A nanobody against the UPF0235 protein DCQ77_11960

The target was the UPF0235 protein DCQ77_11960 from Betaproteobacteria: MQFEPEQARILLYVQPGASSSEIVGLHDGALKLRVAAAAVDGKANTMVCHLIADAFALPRRCVKITVGAKSRRKTIIITPLDGEAAQKLEEMGKRYDKSS

The starting nanobody, numbered sequentially along its chain, was: QVQLQESGGGLVQAGGSLRLSCAASGHTSSIYAMGWFRQAPGKEREFVGAIRLYGDFTSYADSVKDRFTISRDNAKNTVYLEMNNLKPEDTAVYYCAASASVIFVPSRQGTYNYWGQGTQVTVSS

Structure prediction before any mutation:
Amino acid sequence: MQFEPEQARILLYVQPGASSSEIVGLHDGALKLRVAAAAVDGKANTMVCHLIADAFALPRRCVKITVGAKSRRKTIIITPLDGEAAQKLEEMGKRYDKSS
Amino acid sequence: QVQLQESGGGLVQAGGSLRLSCAASGHTSSIYAMGWFRQAPGKEREFVGAIRLYGDFTSYADSVKDRFTISRDNAKNTVYLEMNNLKPEDTAVYYCAASASVIFVPSRQGTYNYWGQGTQVTVSS
């Protein structure tokens, strides 16, 4: 099997304190998430990573916040990323690009 | 829309160096990342490397890691590919690409919304 050293980055806007956790859509240049956790106790960050991992069928440990841990605007890195997951993220990105 | 124009391609001997440029114009505030791909005759277009336009992210294909460097000049809306220690297998048309996607997978062509026309790089032995 060929080596495929892929990774992904996701720009997020996170709205905490919602009734449920879900991916909402595009918001001002970011993927908007609602999370059912308070912003100030760190649980929102854990829910963000779990929501992303679950939505894309990824191991939770491969999803990390790299920028904006204390901000609504966050950057997620996903690594390592196999080819099947990379293709799924590529396809989802087409739904949520700023040019459309 | 965003337009991309590559320049700097040419003929170089093995072991040599070359710098490619890609200038972006149009609605450049809509793009978050730029990348380089290459296509040799008879082969699939392959990922070379990418850079985010904001922050400290670069990514490279294993075959060019340690030899190629991507940098940016945001004032000029331009990214560069500095290629060192070139080998005959680096011979290809090099394409600049740009992404407006909030879900960015650097190595995947479908993550990029805009493409340049390509510039030829030929490495002679």

All structures and binding outcomes described here were computed, not measured.

Bearing the CDR3 substitutions F104R and R108M, the binder of the first round was predicted to bind far less strongly than the starting design, which remained the running best. Its Phe104 had paired backbones with target strand residue Arg9, while its Arg108 had formed a salt bridge to Glu6, hydrogen-bonded to the Gly83 backbone and lain against helix residues Ala86, Gln87 and Glu90. The variant could not be placed reliably, and neither substitution could be blamed alone.

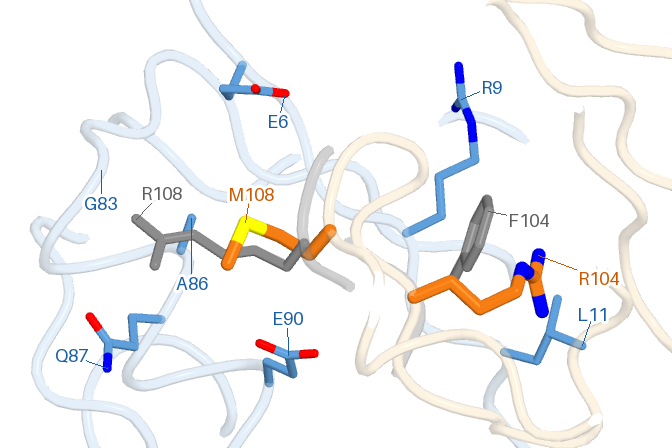
F104R and R108M are shown with old side chains gray, new ones orange and target residues, including Glu6, Arg9 and Glu90, blue. These views use one predicted model apiece and draw its polar contacts as dashes; some don't hold up in repeat predictions, and the text doesn't count them.

F57T in CDR2 and R108Y gave a likely poorer binder than the running best. Binder Phe57 had rested against target Gln7 and Arg9. In the different pose now modelled, Thr57 met target Lys94, and Tyr108 met Asp28 and Gly29, suggesting that the original side chains had helped orient the nanobody.

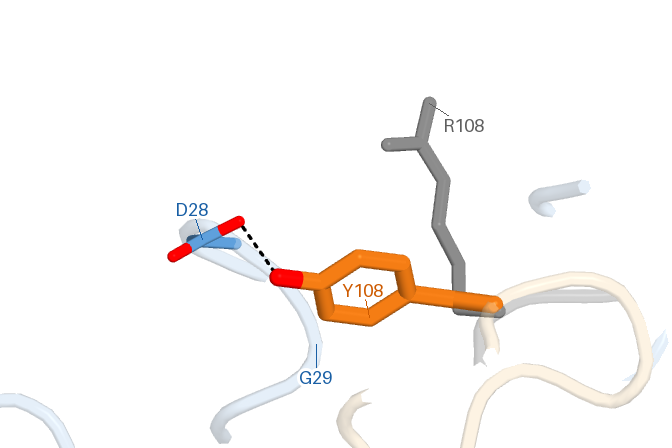
R108Y is shown beside target Asp28 and Gly29, with the old binder laid onto the new pose.

Round three brought S101N and G110S in CDR3: predicted binding deteriorated. Binder residue 101 traded a hydrogen bond to the target Gly93 backbone for contact with Asp97, while Ser110, like the glycine before it, bonded to target Glu90. Binder Val102 lost its backbone pairing with target Leu11, a possible cost that new contacts nearby did not repay.

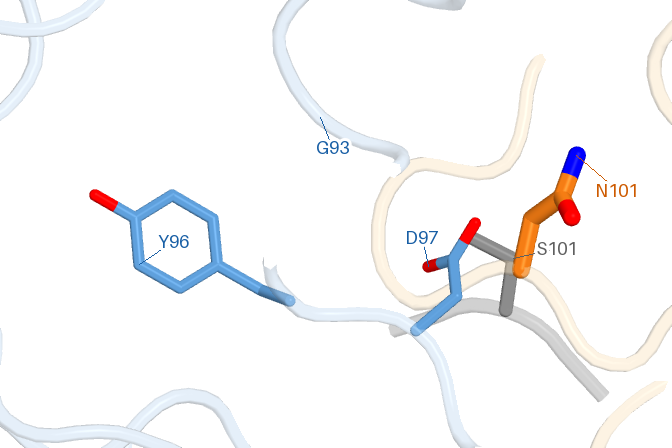
S101N is shown with target Gly93, Tyr96 and Asp97.

With S101T and Y114R in CDR3, predicted binding held steady, and the pair was not kept. Neither new residue made a lasting contact, and hydrogen bonds from binder Ser101 to target Gly93 and from binder Asn113 to target Asp97 disappeared. Those bonds, and the faint touch of binder Tyr114 on Ser99, apparently mattered little.

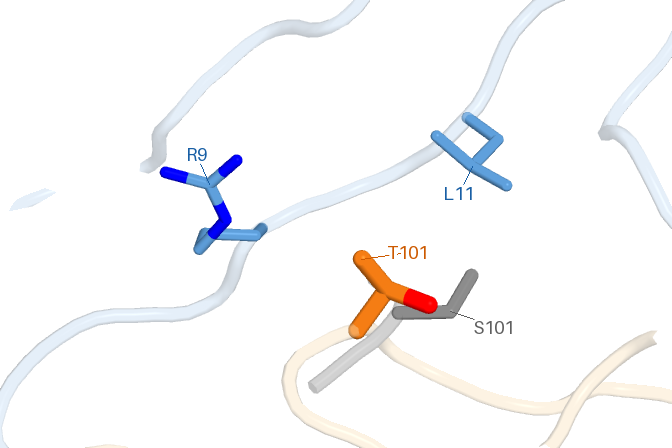
S101T is shown near target Arg9 and Leu11, with the old binder laid onto the new pose.

Bearing F57S and G110S, the binder of round five was expected to bind less strongly. It adopted another pose, in which residue 57 left target Gln7 and Arg9 for Glu90 and Lys94, and residue 110 gave up its backbone bond to Glu90 and merely grazed Asp28.

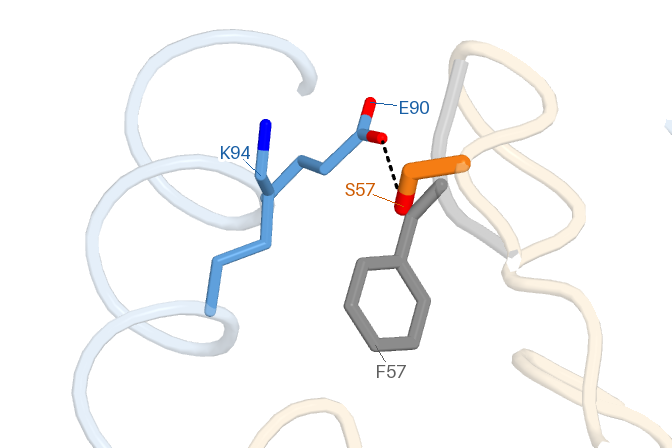
F57S is shown beside target Glu90 and Lys94, with the old binder laid onto the new pose.

S30I in CDR1 and F57L made a far poorer binder in the prediction, with no dependable placement. Binder Ser30 had only brushed target Lys98. Leucine may have been a poor replacement for the flat ring against target Gln7 and Arg9, although its effect was not isolated.

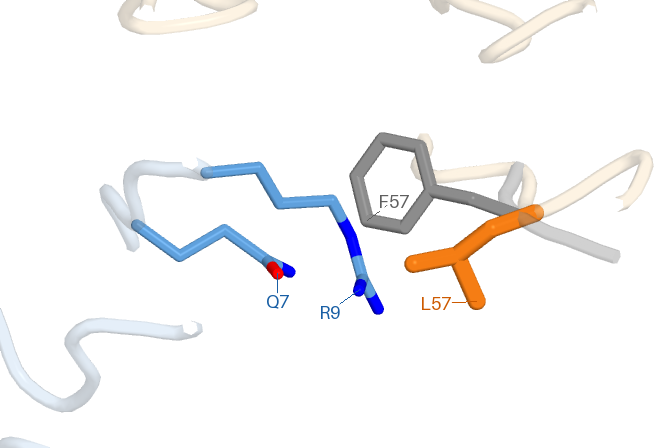
F57L is shown near target Gln7 and Arg9, with the variant laid onto the earlier pose.

Round seven introduced S107F and G110Y in CDR3: modelled binding held steady, and the running best stood. In a shifted pose, binder Phe107 replaced a hydrogen bond to target Glu6 with packing against Glu6, Leu81 and Ala86. Binder Tyr110 lay along target Glu90 and Lys94 and bonded to Asp97. These gains may have been offset by losses elsewhere, including the contact of binder Phe57 with target Arg9.

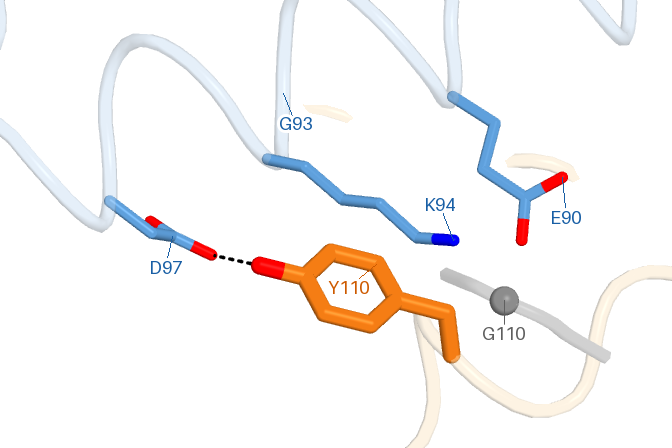
G110Y is shown with target Glu90, Gly93, Lys94 and Asp97.

With R108Q and Y114F, predicted binding weakened greatly, and no credible complex emerged. Binder Tyr114 had hardly reached the target and had been replaced without evident harm in round four. Suspicion therefore fell on Gln108, which was shorter than arginine and lacked the charge to pair with target Glu6.

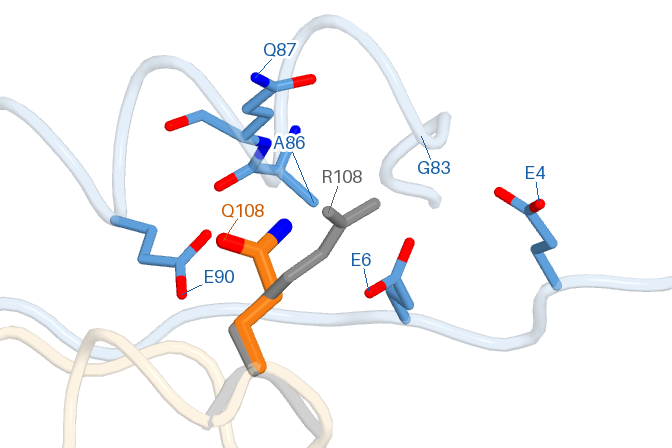
R108Q is shown near target Glu6, Gly83 and Glu90, with the variant laid onto the earlier pose.

Bearing V105Y and G110K in CDR3, the binder of round nine was predicted to bind far less strongly. Its Val105 had nestled against target helix residue Leu89, and its Gly110 backbone had bonded to Glu90. The larger side chains may not have fitted, but tyrosine had been tolerated at 110, and the pose was too uncertain to reveal a cause.

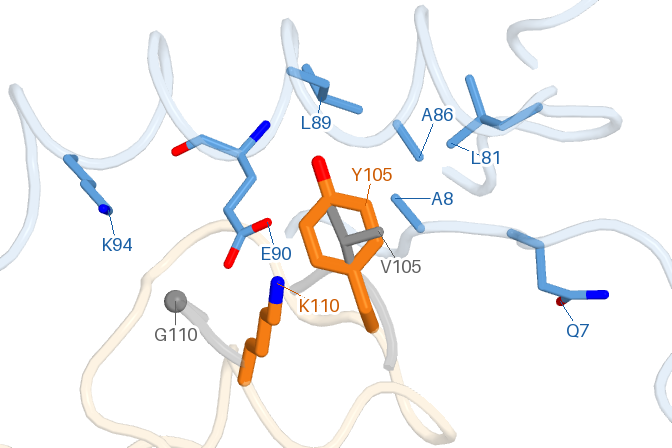
V105Y and G110K are shown with target residues including Ala8, Leu89, Glu90 and Lys94.

F57K and S101N gave what was computed to be a much poorer binder, without a trustworthy pose. The binder's lysine put a positive charge where Phe57 had touched target Arg9, so repulsion was plausible. Asn101, replacing the serine bonded to target Gly93, had also featured in the loss of round three.

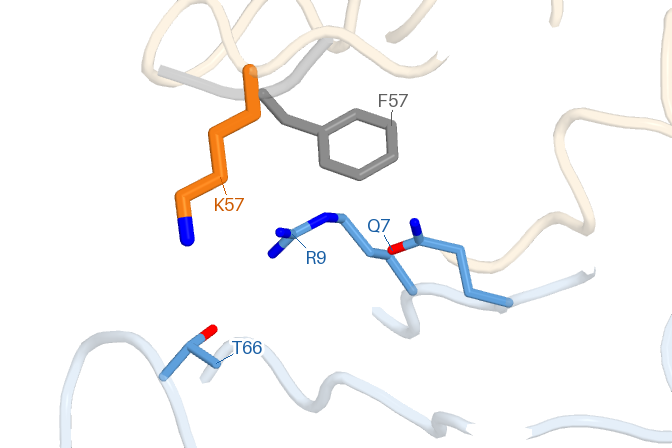
F57K is shown near target Gln7, Arg9 and Thr66, with the variant laid onto the earlier pose.

Round eleven combined Y32N in CDR1 with A100T in CDR3: predicted binding improved, and this became the running best. Binder Tyr32 had contacted target Leu11, Gly29 and Lys98, whereas the smaller Asn32 hydrogen-bonded to Lys98. Binder Thr100 retained alanine's backbone pairing with Lys98 and, now carrying a hydroxyl, added bonds to target Asp97 and Ser99. Binder Val102 also paired backbones with target Tyr96. Together the substitutions seemed to secure the target's C-terminal end.

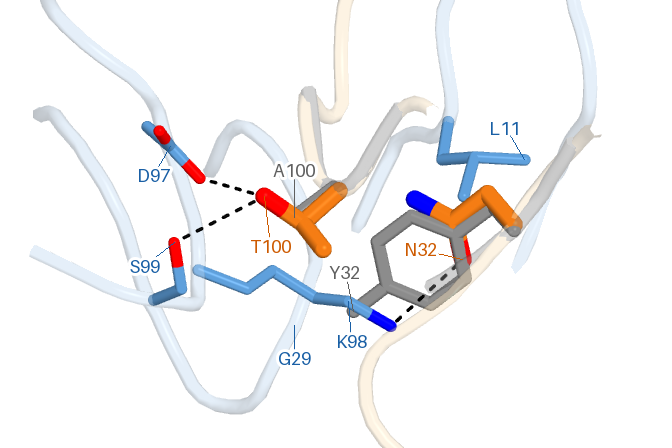
Y32N and A100T are shown with target Leu11, Gly29, Asp97, Lys98 and Ser99.

With R52E and F57S in CDR2, predicted binding improved, and both were carried forward. Binder Arg52 had held a positive charge close to target Arg9. Glu52 formed a salt bridge there instead, and Ser57 replaced the ring's packing with a hydrogen bond to the same arginine. Since F57S had been part of a loss in round five, the charge reversal was the likelier source of the gain, though it was not tested alone.

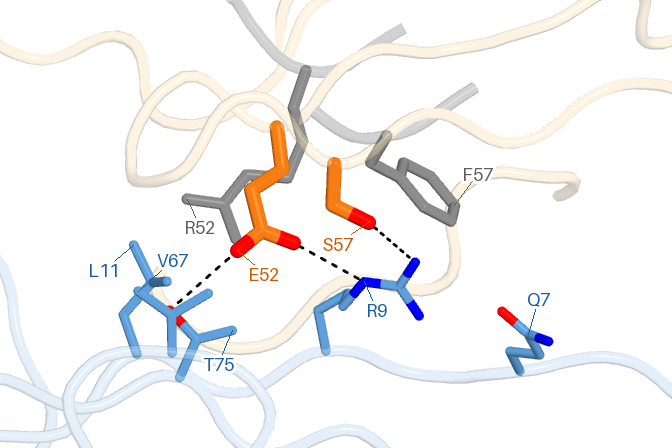
R52E and F57S are shown with target residues including Gln7, Arg9 and Leu11.

Bearing Q109K and Y114T in CDR3, the binder of round thirteen had about the same predicted strength and was not adopted. Its residue 109 only skimmed target Glu90 before and after. Its Tyr114 had by now gained a hydrogen bond to target Ser99, which threonine lost at no apparent cost.

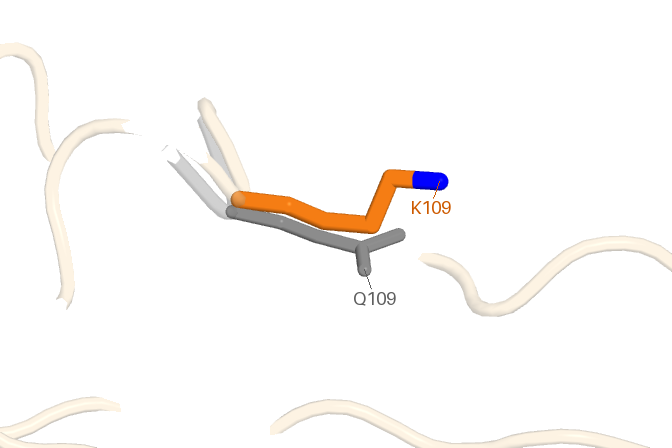
Q109K is shown with no target residue close enough to be drawn.

S107R and Y114F left the modelled binder on par with the running best, which was retained. Binder residue 107 exchanged a hydrogen bond to target Glu6 for a salt bridge to Glu4 in the same loop, and Phe114 touched target Ser99 without tyrosine's hydrogen bond. The trade appeared even.

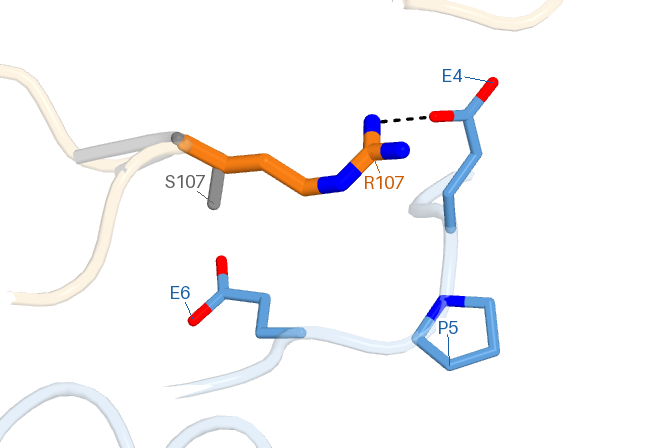
S107R is shown with target Glu4, Pro5 and Glu6.

Round fifteen brought N32F and R108T: predicted binding deteriorated, and both were discarded. Binder Phe32 kept asparagine's contact with target Leu11 and added Gly29. Binder Thr108, however, touched only Glu90, whereas arginine had bridged target Glu6 and Glu90 and reached the Gly83 backbone. The lost reach and charge probably explained the decline.

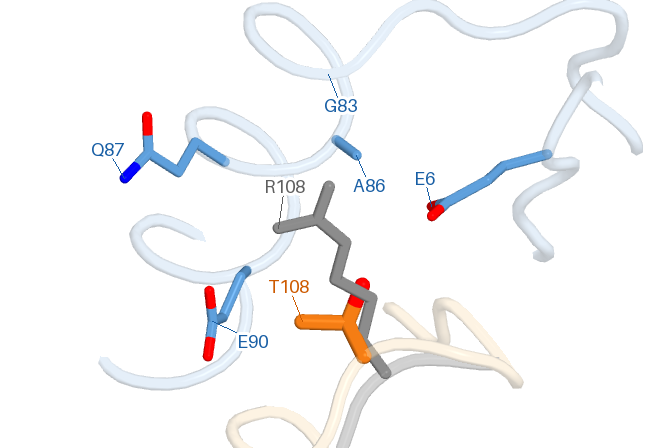
R108T is shown with target Glu6, Gly83, Ala86, Gln87 and Glu90.

With Y54R and G55E in CDR2, predicted binding improved, giving a new running best. Binder Tyr54 had contacted target Val67 and the Arg73 backbone, while Arg54 lay against Leu11. Where glycine had made no stable contact, binder Glu55 formed a salt bridge with target Arg9, hydrogen-bonded to Thr66 and touched Val67. Another carboxylate at Arg9 was a plausible benefit, but the credit belonged to the pair.

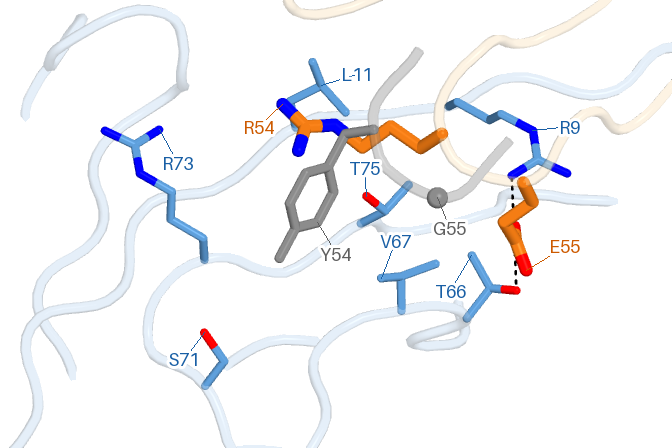
Y54R and G55E are shown with target residues including Arg9, Leu11, Thr66, Val67 and Arg73.

Bearing F104E and G110H, the binder of round seventeen was predicted to bind less strongly and was set aside. Both positions kept their backbone bonds, and His110 added contact with target Glu90 and Lys94. Glu104 gained a salt bridge to target Arg9 but lost the ring's packing across Arg9 and Leu11. With binder Glu52 and Glu55 already at that arginine, more charge may have been worth less than aromatic cover.

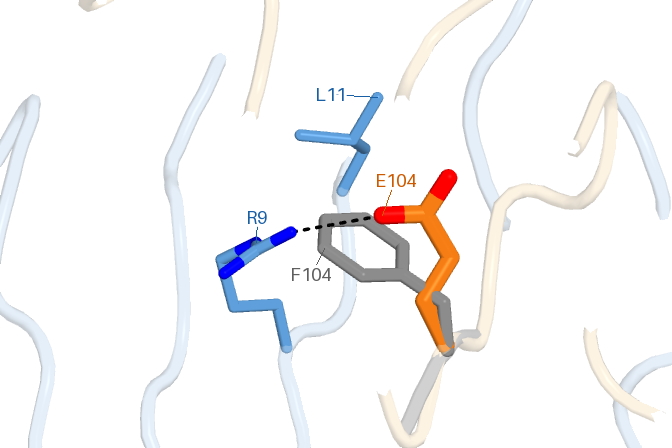
F104E is shown with target Arg9 and Leu11.

R54F and R108T gave a predicted binder far poorer than the running best. Binder Phe54 still touched target Leu11, but Thr108 offered only a hydrogen bond to target Glu90 in place of arginine's network. Binder Glu55 and Ser57 also lost their bonds to target Arg9, suggesting that both CDR2 and CDR3 had loosened.

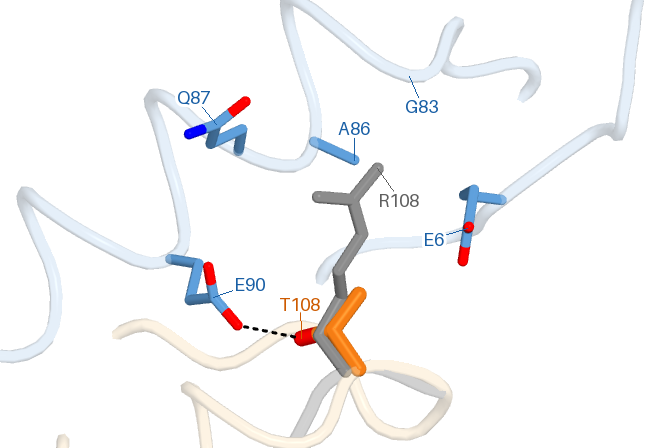
R108T is shown among target Glu6, Gly83, Ala86, Gln87 and Glu90.

The best design overall came from round sixteen and carried Y32N, R52E, Y54R, G55E, F57S and A100T. Its interface was modelled with confidence, and it was predicted to bind far better than the starting nanobody.

Its sequence was: QVQLQESGGGLVQAGGSLRLSCAASGHTSSINAMGWFRQAPGKEREFVGAIELREDSTSYADSVKDRFTISRDNAKNTVYLEMNNLKPEDTAVYYCAASTSVIFVPSRQGTYNYWGQGTQVTVSS

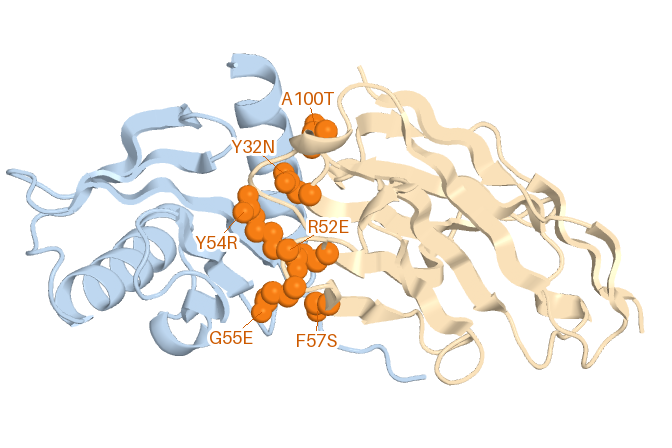
The whole final complex is shown with the target pale blue, the binder pale orange and the substituted side chains as orange spheres.

The predictions favored a binder whose CDR3 paired with the target's strand, through the backbones of Val102 and Phe104 against target Leu11 and Arg9. Nonpolar side chains suited this stretch: an aromatic ring at binder position 104, Ile103 against target Ile10, Phe56, Leu89, Met92 and Tyr96, and a compact Val105 beside Leu89. They also favored a long, positive arginine at binder position 108, reaching target Glu6 and Glu90. Every variant lacking it fared worse, although each carried another substitution.

In CDR2, the favored arrangement surrounded target Arg9 with glutamates at 52 and 55 and a small hydrogen-bonding residue at 57, accompanied by Arg54. Polar residues at binder positions 32 and 100 helped as a pair, while 107, 109 and 114 tolerated change. The predictions argued against positive charge at binder positions 52, 57 or 104 facing Arg9, against bulk at 105, and against giving up the ring at 104 for the sake of another salt bridge.